Biochemist: The starting design is a 74-residue minibinder against small ribosomal subunit protein bS16 from the Patescibacteria group.

Target: MLAIKLSRKGKKNQPFFRVIILEKTKDPWGDFLEDLGLVDPLHKKISLKVERIKYWLSQGAQPTPTVHNLLVNQKVIEAPKMRVSKKHKETKKEEVKPTEKKKEA

Starting binder: GGEEEEEYVVDFEELSIQQLVDQLDGLVNYFRNEGGMSEEDAIANARYFLIVVLDFSDEEADEVISYLRAYRAQ

Structure prediction before any mutation:
């Protein structure tokens, strides 16, 4: 099964990210089939190979929720967004405190 | 490179908040060291990454950034 995922590349304190196509059972440290784009967080630059991405989508490749939403945000595809931060929200819900103050005096 | 240069898949939707903060700590260091940003500008850029790349809401991003600030203050 083919998947489209983000990979983190670079040094420990010099990360940048690629959008890659790979077989889902592949070792996350192993080879990928094709480089589909780059996310450069330092320069706020997102560079996507739109035609290659669309090709792999037509072949049944499955983007992760993060990649899916990125493609929607970059207008590569038109689709509803998927929830990405569900796990992080669980912690926030447990911190609800109905207090007598207006947050902080 | 050399030291610890690597490439691996990151499933951001599966990270705990601590794991996510660890990823952002590396980005903030990068923004400061290679981008010449102040601590506050680097943190703001990490917030941008959360919202624009990871599609976090403002509230979710602010919570994560709160943990990041506490982590970095240690």
């Amino acid at each position: 099964m083919l998947a489209i995922k983000l990979s983190r590349k670079g040094k420990k304190n010099q990360p940048f990210f690629r959008v890659i196509i790979l077989e889902k059972t592949k070792d996350p440290w192993g080879d990928f089939l094709e480089d589909l784009g780059l996310v450069d967080p330092l320069h706020k630059k997102i560079s996507l190979k739109v035609e290659r991405i669309k090709y792999w989508l037509s072949q049944g490749a499955q983007p992760t929720p993060t990649v899916h939403n990125l493609l929607v945000n970059q207008k590569v595809i038109e689709a509803p967004k998927m929830r990405v931060s569900k796990k992080h929200k669980e912690t926030k819900k447990e911190e609800v405190k109905p207090t007598e103050k207006k947050k902080e005096a | 490179g050399g030291e610890e240069e690597e490439e691996y898949v990151v499933d951001f939707e599966e990270l705990s908040i601590q794991q996510l903060v660890d990823q952002l700590d590396g980005l903030v260091n990068y923004f400061r060291n290679e981008g010449g940003m102040s601590e506050e500008d680097a943190i703001a850029n990490a917030r941008y990454f959360l919202i624009v790349v990871l599609d976090f809401s403002d509230e979710e991003a602010d919570e994560v950034i709160s943990y990041l600030r506490a982590y970095r203050a240690q």

How does it sit?

Structural biologist: All structures and binding changes here are computed predictions, not measurements. The binder's strand and flanking loops make backbone hydrogen bonds to target Leu6, Arg8 and Gly10. Its first helix covers target Pro15, Pro41 and Leu42, and its second meets target Phe17, Val39 and Lys44.

Biochemist: What does the binder mutation p.Glu3Asp do?

Structural biologist: Glu3, in a loop, only grazes target Lys11. Predicted binding is essentially unchanged, so the starting design remains the current lead. Aspartate keeps both the charge and the marginal contact.

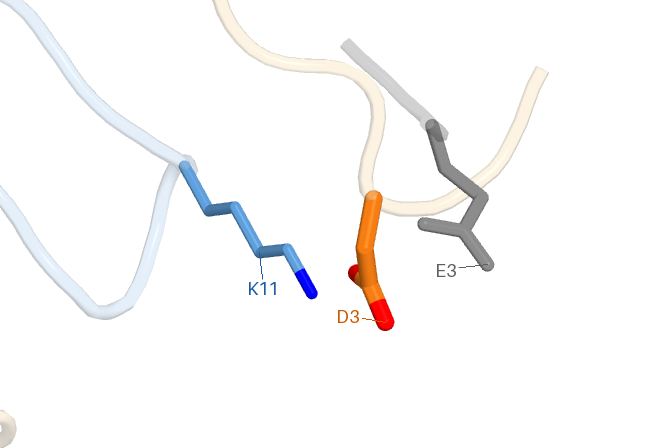
Binder p.Glu3Asp beside target Lys11, with the old side chain gray, the new one orange and target residues blue. Throughout, dashed lines are the polar contacts of just the one model drawn; the description keeps to bonds found in a majority of the models.

Biochemist: What about p.Glu6Leu with p.Val9Ile?

Structural biologist: Loop residue Glu6 bonds through its backbone to target Gly10, while strand residue Val9 touches target Lys5 and Pro28. The pair is predicted to strengthen binding and is carried forward. Binder Leu6 keeps the backbone bond and lies against target Arg8 and Lys12, while Ile9 meets target Lys5 and Ile20. Added nonpolar contact may explain the gain, though neither mutation can be credited alone.

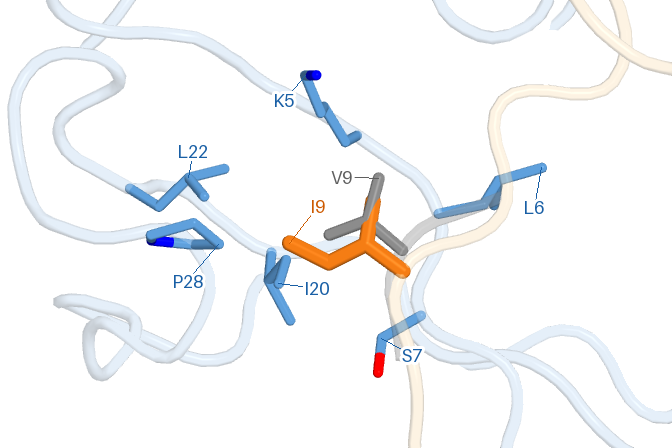
Binder p.Val9Ile near target Lys5, Ile20 and Pro28.

Biochemist: And p.Val10Ile?

Structural biologist: Val10, just past the strand, pairs with the backbone of target Leu6 and rests against that residue, Arg8 and Phe17. This mutation is predicted to stabilize the complex and joins the current lead. Isoleucine has the same partners, so the contacts leave the gain unexplained.

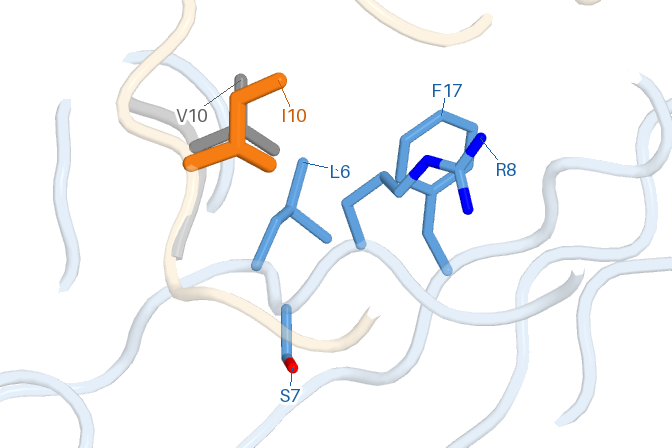
Binder p.Val10Ile among target Leu6, Ser7, Arg8 and Phe17.

Biochemist: How do p.Tyr8His and p.Tyr30Met fare together?

Structural biologist: Tyr8 pairs with the backbone of target Arg8 and leans on that residue. Tyr30, on the first helix, covers target Asn13, Gln14, Pro15 and Leu42. The variant is predicted to weaken binding and is set aside. His8 keeps its contacts, but Met30 misses Asn13, and binder Leu6 loses its hold. Either replacement may cover less surface than tyrosine.

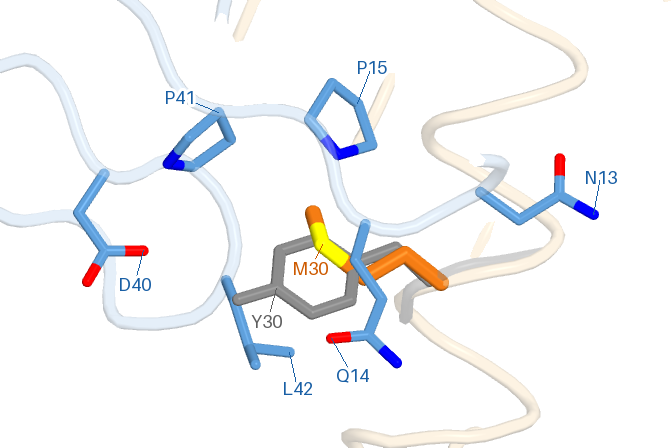
Binder p.Tyr30Met near target Asn13, Gln14, Pro15 and Leu42.

Biochemist: What happens with p.Phe49Lys?

Structural biologist: Phe49, on the second helix, sits against target Phe17 and Pro41. Lysine is predicted to destabilize the complex severely, so phenylalanine stays. No reliable bound arrangement emerges, but a charge probably suits this nonpolar patch poorly.

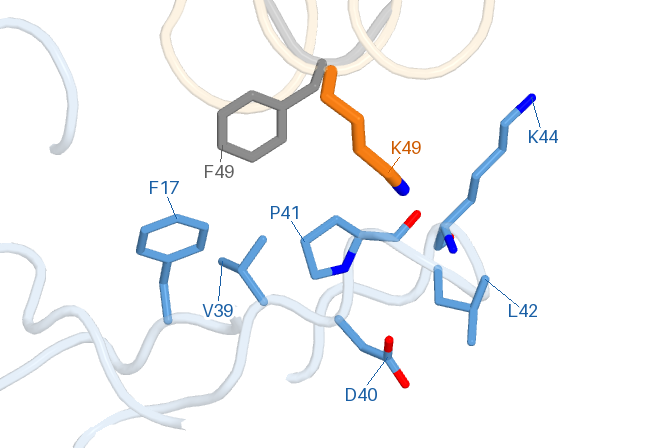
Binder p.Phe49Lys laid onto the earlier design's pose, near target Phe17, Val39 and Pro41.

Biochemist: And p.Gly26Ala?

Structural biologist: Gly26, in the first helix, just brushes target Lys12, Asn13 and Pro15. Alanine is predicted to strengthen binding, and this variant becomes the current lead. Ala26 rests on Pro15. Its methyl group plausibly fills a small gap, and alanine also favors a helix more than glycine does.

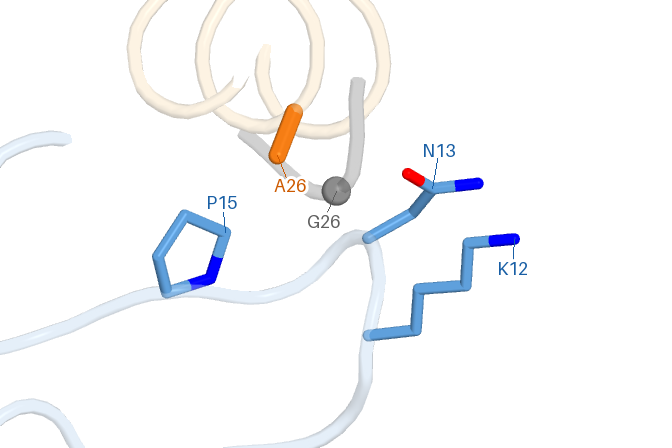
Binder p.Gly26Ala beside target Lys12, Asn13 and Pro15.

Biochemist: What does the reversal p.Ile10Val do here?

Structural biologist: Ile10 contacts target Leu6, Arg8 and Phe17. The complex is predicted to be about equally stable, and the current lead keeps isoleucine. Valine reaches the same residues, so the extra methyl group seems to matter little in this background.

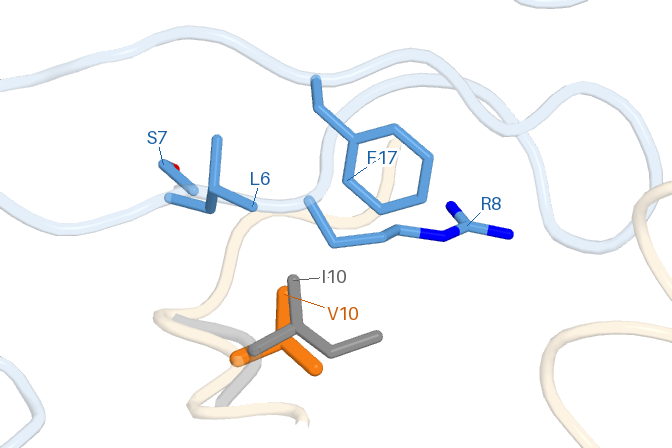
Binder p.Ile10Val among target Leu6, Ser7, Arg8 and Phe17.

Biochemist: How about p.Ala26Met with p.Asp55Leu?

Structural biologist: Ala26 touches target Pro15. Loop residue Asp55 hydrogen-bonds to target Asn69 and Asn73 and forms a salt bridge with Lys81. Together the mutations are predicted to weaken binding greatly, and neither is kept. Met26 meets target Lys12 instead of Pro15, while Leu55 stays against Asn69 and Lys81 without any polar bonds. Crowding, the lost bonds or both could be responsible.

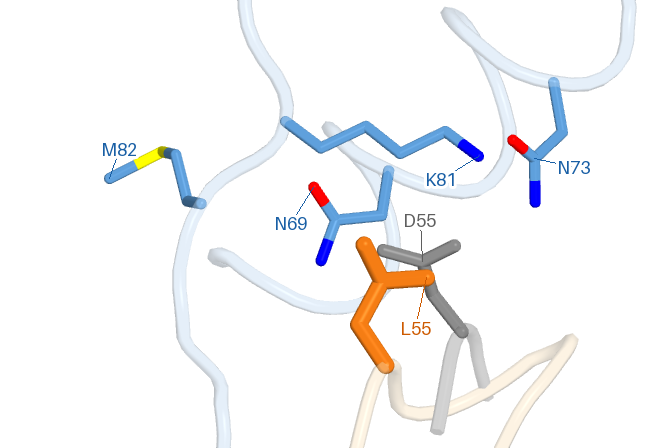
Binder p.Asp55Leu near target Asn69, Asn73 and Lys81.

Biochemist: And p.Phe12Met?

Structural biologist: Phe12, in the loop after the strand, lies against target Leu6 and Phe17. Methionine is predicted to destabilize the complex greatly and is dropped. The variant cannot be placed with confidence. Since methionine is also nonpolar, the ring's shape and rigidity may be what counts.

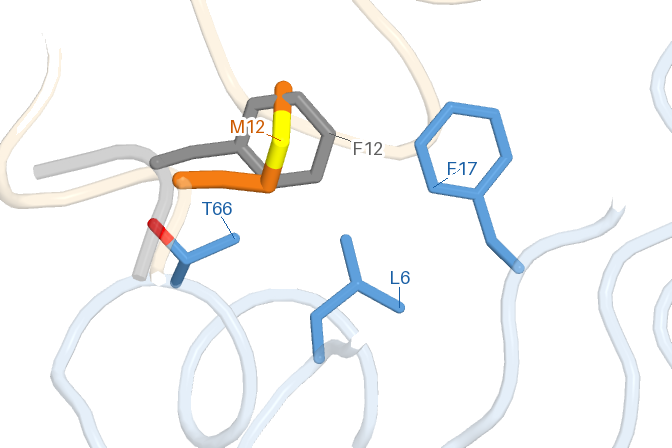
Binder p.Phe12Met near target Leu6, Phe17 and Thr66.

Biochemist: What of p.Leu6Glu with p.Ala26Asn?

Structural biologist: Binder Leu6 leans on target Arg8 and Lys12, and Ala26 on target Pro15. This variant is predicted to weaken binding sharply, so the current lead stands. Glu6 gains a salt bridge to Arg8, and Asn26 hydrogen-bonds to Arg8 and the Lys12 backbone, but binder Asn29 loses target Asn13. The new polar bonds may not repay the lost packing and the cost of shedding water.

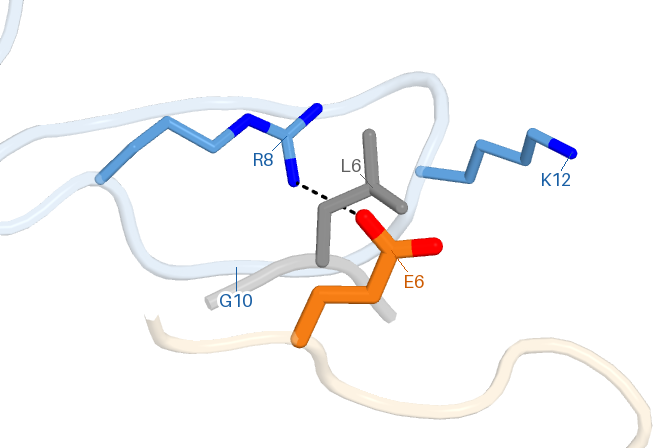
Binder p.Leu6Glu beside target Arg8, Gly10 and Lys12.

Biochemist: And p.Glu5Gln with p.Ile9Met?

Structural biologist: Loop residue Glu5 skims target Gly10 and Lys11, while Ile9 now touches target Lys5 and Gly30. The pair is predicted to destabilize the complex and is left behind. Gln5 remains peripheral, and Met9 contacts target Lys5, Ser7 and Ile20. The cost could lie in losing a strand-favoring branched residue, or a negative charge near a basic surface.

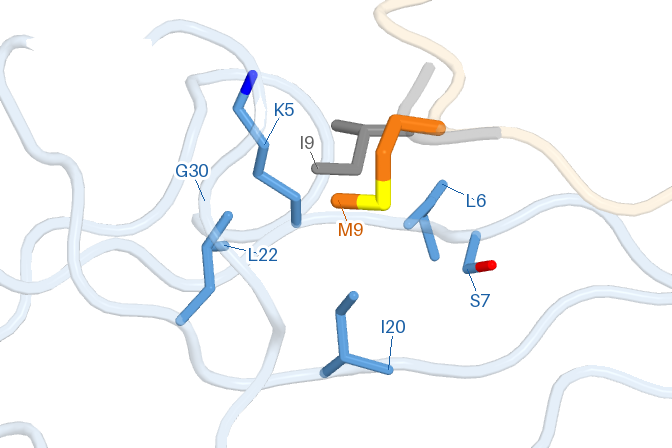
Binder p.Ile9Met near target Lys5, Ser7, Ile20 and Gly30.

Biochemist: What does p.Phe31Leu do?

Structural biologist: Phe31, on the first helix, spans target Pro41 and Leu42. Leucine is predicted to weaken binding substantially and is not adopted. It reaches only Leu42, and several contacts elsewhere fade, suggesting that the larger ring helps seat the whole binder.

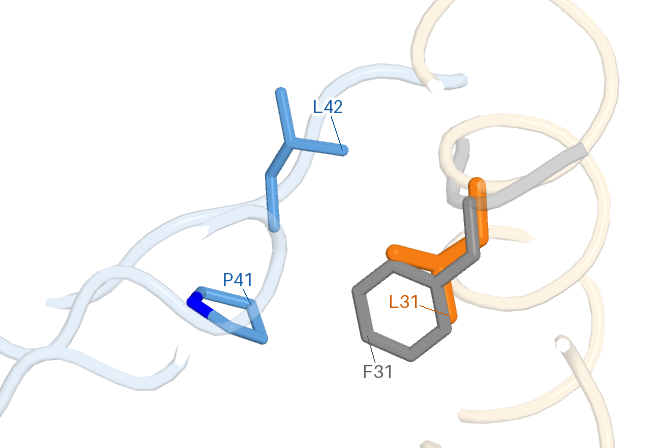
Binder p.Phe31Leu beside target Pro41 and Leu42.

Biochemist: How about p.Tyr8Asp with p.Glu63Leu?

Structural biologist: Tyr8 lies along target Arg8, while Glu63, on the third helix, hardly reaches target Lys89. These mutations are predicted to destabilize the complex strongly, and both are discarded. Asp8 keeps the backbone pairing and adds a bond to target Ser7, but loses the packing against Arg8. Leu63 has no lasting target contact. The missing ring is a plausible cause, though it is not isolated here.

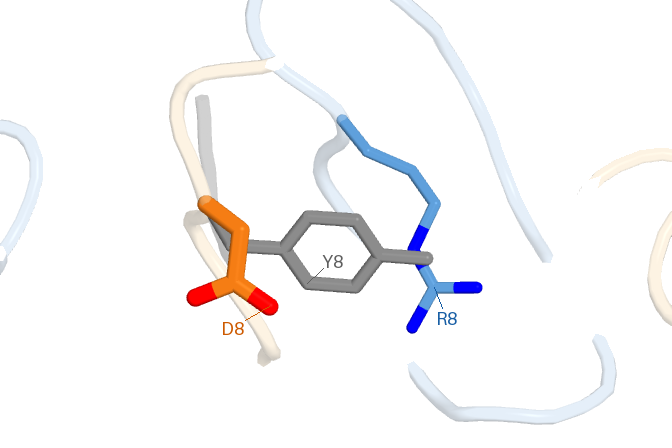
Binder p.Tyr8Asp beside target Arg8.

Biochemist: And p.Leu6Trp with p.Gln19Leu?

Structural biologist: Binder Leu6 touches target Arg8 and Lys12 and bonds to the Gly10 backbone. Gln19, in the first helix, has no regular target partner. The variant is predicted to weaken binding greatly and is not kept. Trp6 makes only glancing contact, Leu19 finds no partner, and binder Glu13 loses contacts with target Thr66. Tryptophan may be too bulky, although an effect of Leu19 cannot be excluded.

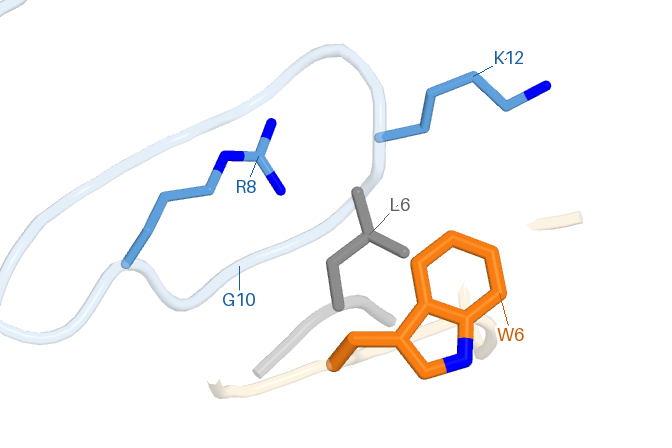
Binder p.Leu6Trp beside target Arg8, Gly10 and Lys12.

Biochemist: What about p.Tyr8Lys?

Structural biologist: Tyr8 meets target Arg8 through both backbone bonding and packing. Lysine is predicted to destabilize the complex severely, so tyrosine stays. Only the backbone pairing survives at this position, and binder Leu6 and Ile10 also lose contacts. The ring probably steadies this stretch, and a positive charge beside arginine may add repulsion.

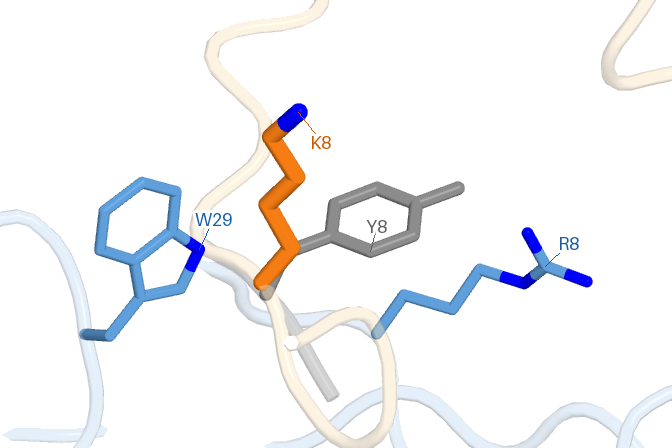
Binder p.Tyr8Lys near target Arg8 and Trp29.

Biochemist: And p.Leu27Arg?

Structural biologist: Leu27, on the first helix, nestles against target Pro15 and Pro41. Arginine is predicted to weaken binding drastically, and the current lead is retained. There is no dependable bound structure, but a long, charged side chain probably fits badly against two nonpolar proline rings.

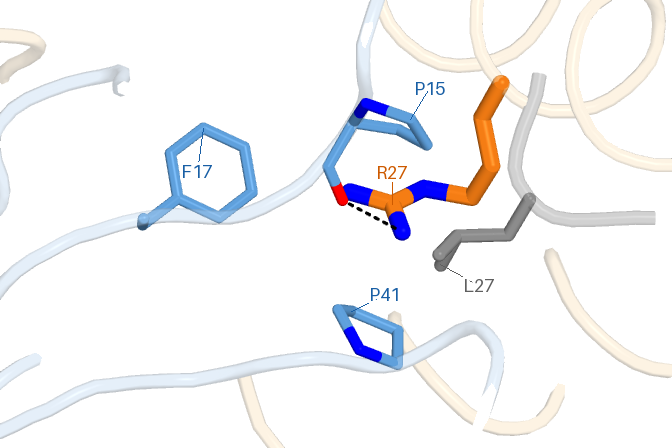
Binder p.Leu27Arg near target Pro15, Phe17 and Pro41.

Biochemist: How does p.Tyr8Asp fare with p.Tyr30Ser?

Structural biologist: Tyr8 rests on target Arg8, and Tyr30 on target Asn13, Gln14, Pro15 and Leu42. The combination is predicted to destabilize the complex greatly and is dropped. Asp8 forms a salt bridge with Arg8, while Ser30 scarcely reaches the target. The charge pair apparently cannot make up for two lost rings.

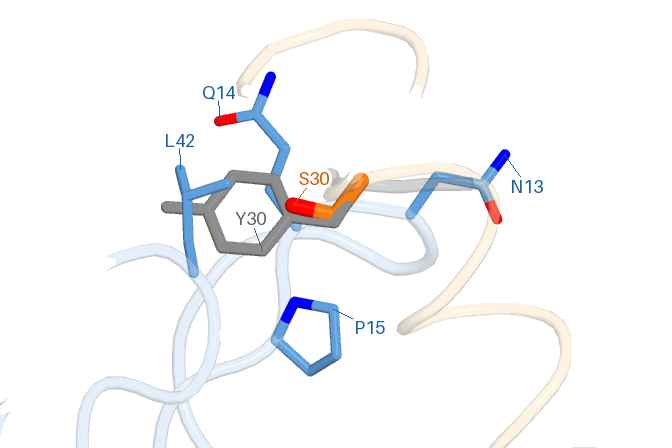
Binder p.Tyr30Ser near target Asn13, Gln14, Pro15 and Leu42.

Biochemist: And p.Leu6Val with p.Tyr8Glu?

Structural biologist: Binder Leu6 and Tyr8 both press against target Arg8, and the leucine also reaches target Lys12. This pair is predicted to weaken binding sharply and is set aside. Both new residues keep their backbone bonds but lose their packing, and binder Ile10 loosens from target Leu6 and Phe17. Backbone pairing alone seems insufficient.

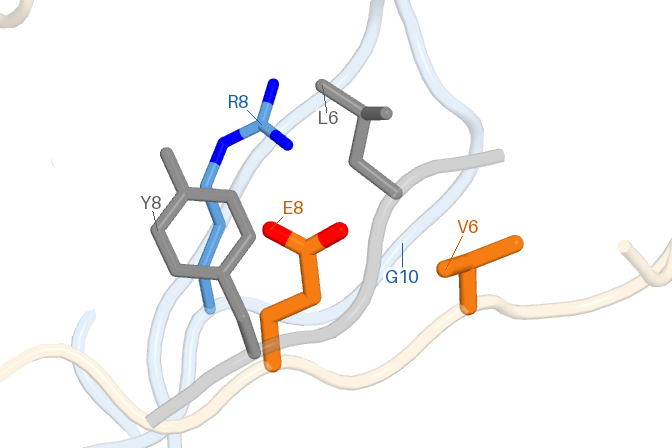
Binder p.Leu6Val and p.Tyr8Glu near target Arg8 and Gly10, with the old binder laid onto the new pose.

Biochemist: Which design is best overall?

Structural biologist: The one carrying p.Glu6Leu, p.Val9Ile, p.Val10Ile and p.Gly26Ala. Together these are predicted to strengthen binding greatly over the start, with a confidently modelled interface.

Final binder: GGEEELEYIIDFEELSIQQLVDQLDALVNYFRNEGGMSEEDAIANARYFLIVVLDFSDEEADEVISYLRAYRAQ

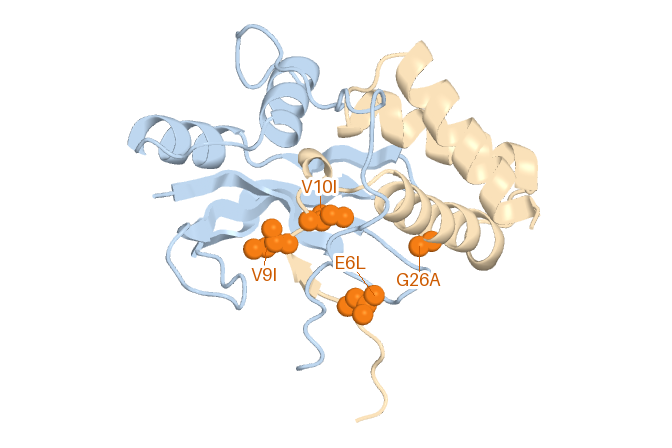
The whole final complex, with the target pale blue, the binder pale orange and side chains that differ from the start as orange spheres.

Biochemist: So what does this target want from a binder?

Structural biologist: The predictions favor a strand paired with the target's backbone and reinforced by packing, with binder Leu6 and Tyr8 against target Arg8, isoleucine at position 9, and isoleucine or valine at 10. They favor binder Phe12, Leu27, Phe31 and Phe49 on the nonpolar surface formed by target Leu6, Pro15, Phe17, Pro41 and Leu42, and a small alanine at binder position 26. Binder Tyr30 and the polar bonds of Asp55 look worth keeping, though, like positions 6 and 9, they change only in paired mutations.

The predictions argue against charged side chains at binder positions 8, 27 and 49, and against trading the rings at 12 and 31 for smaller or more flexible groups. Although the target is rich in lysine and arginine, they also disfavor giving up packing to gain a salt bridge.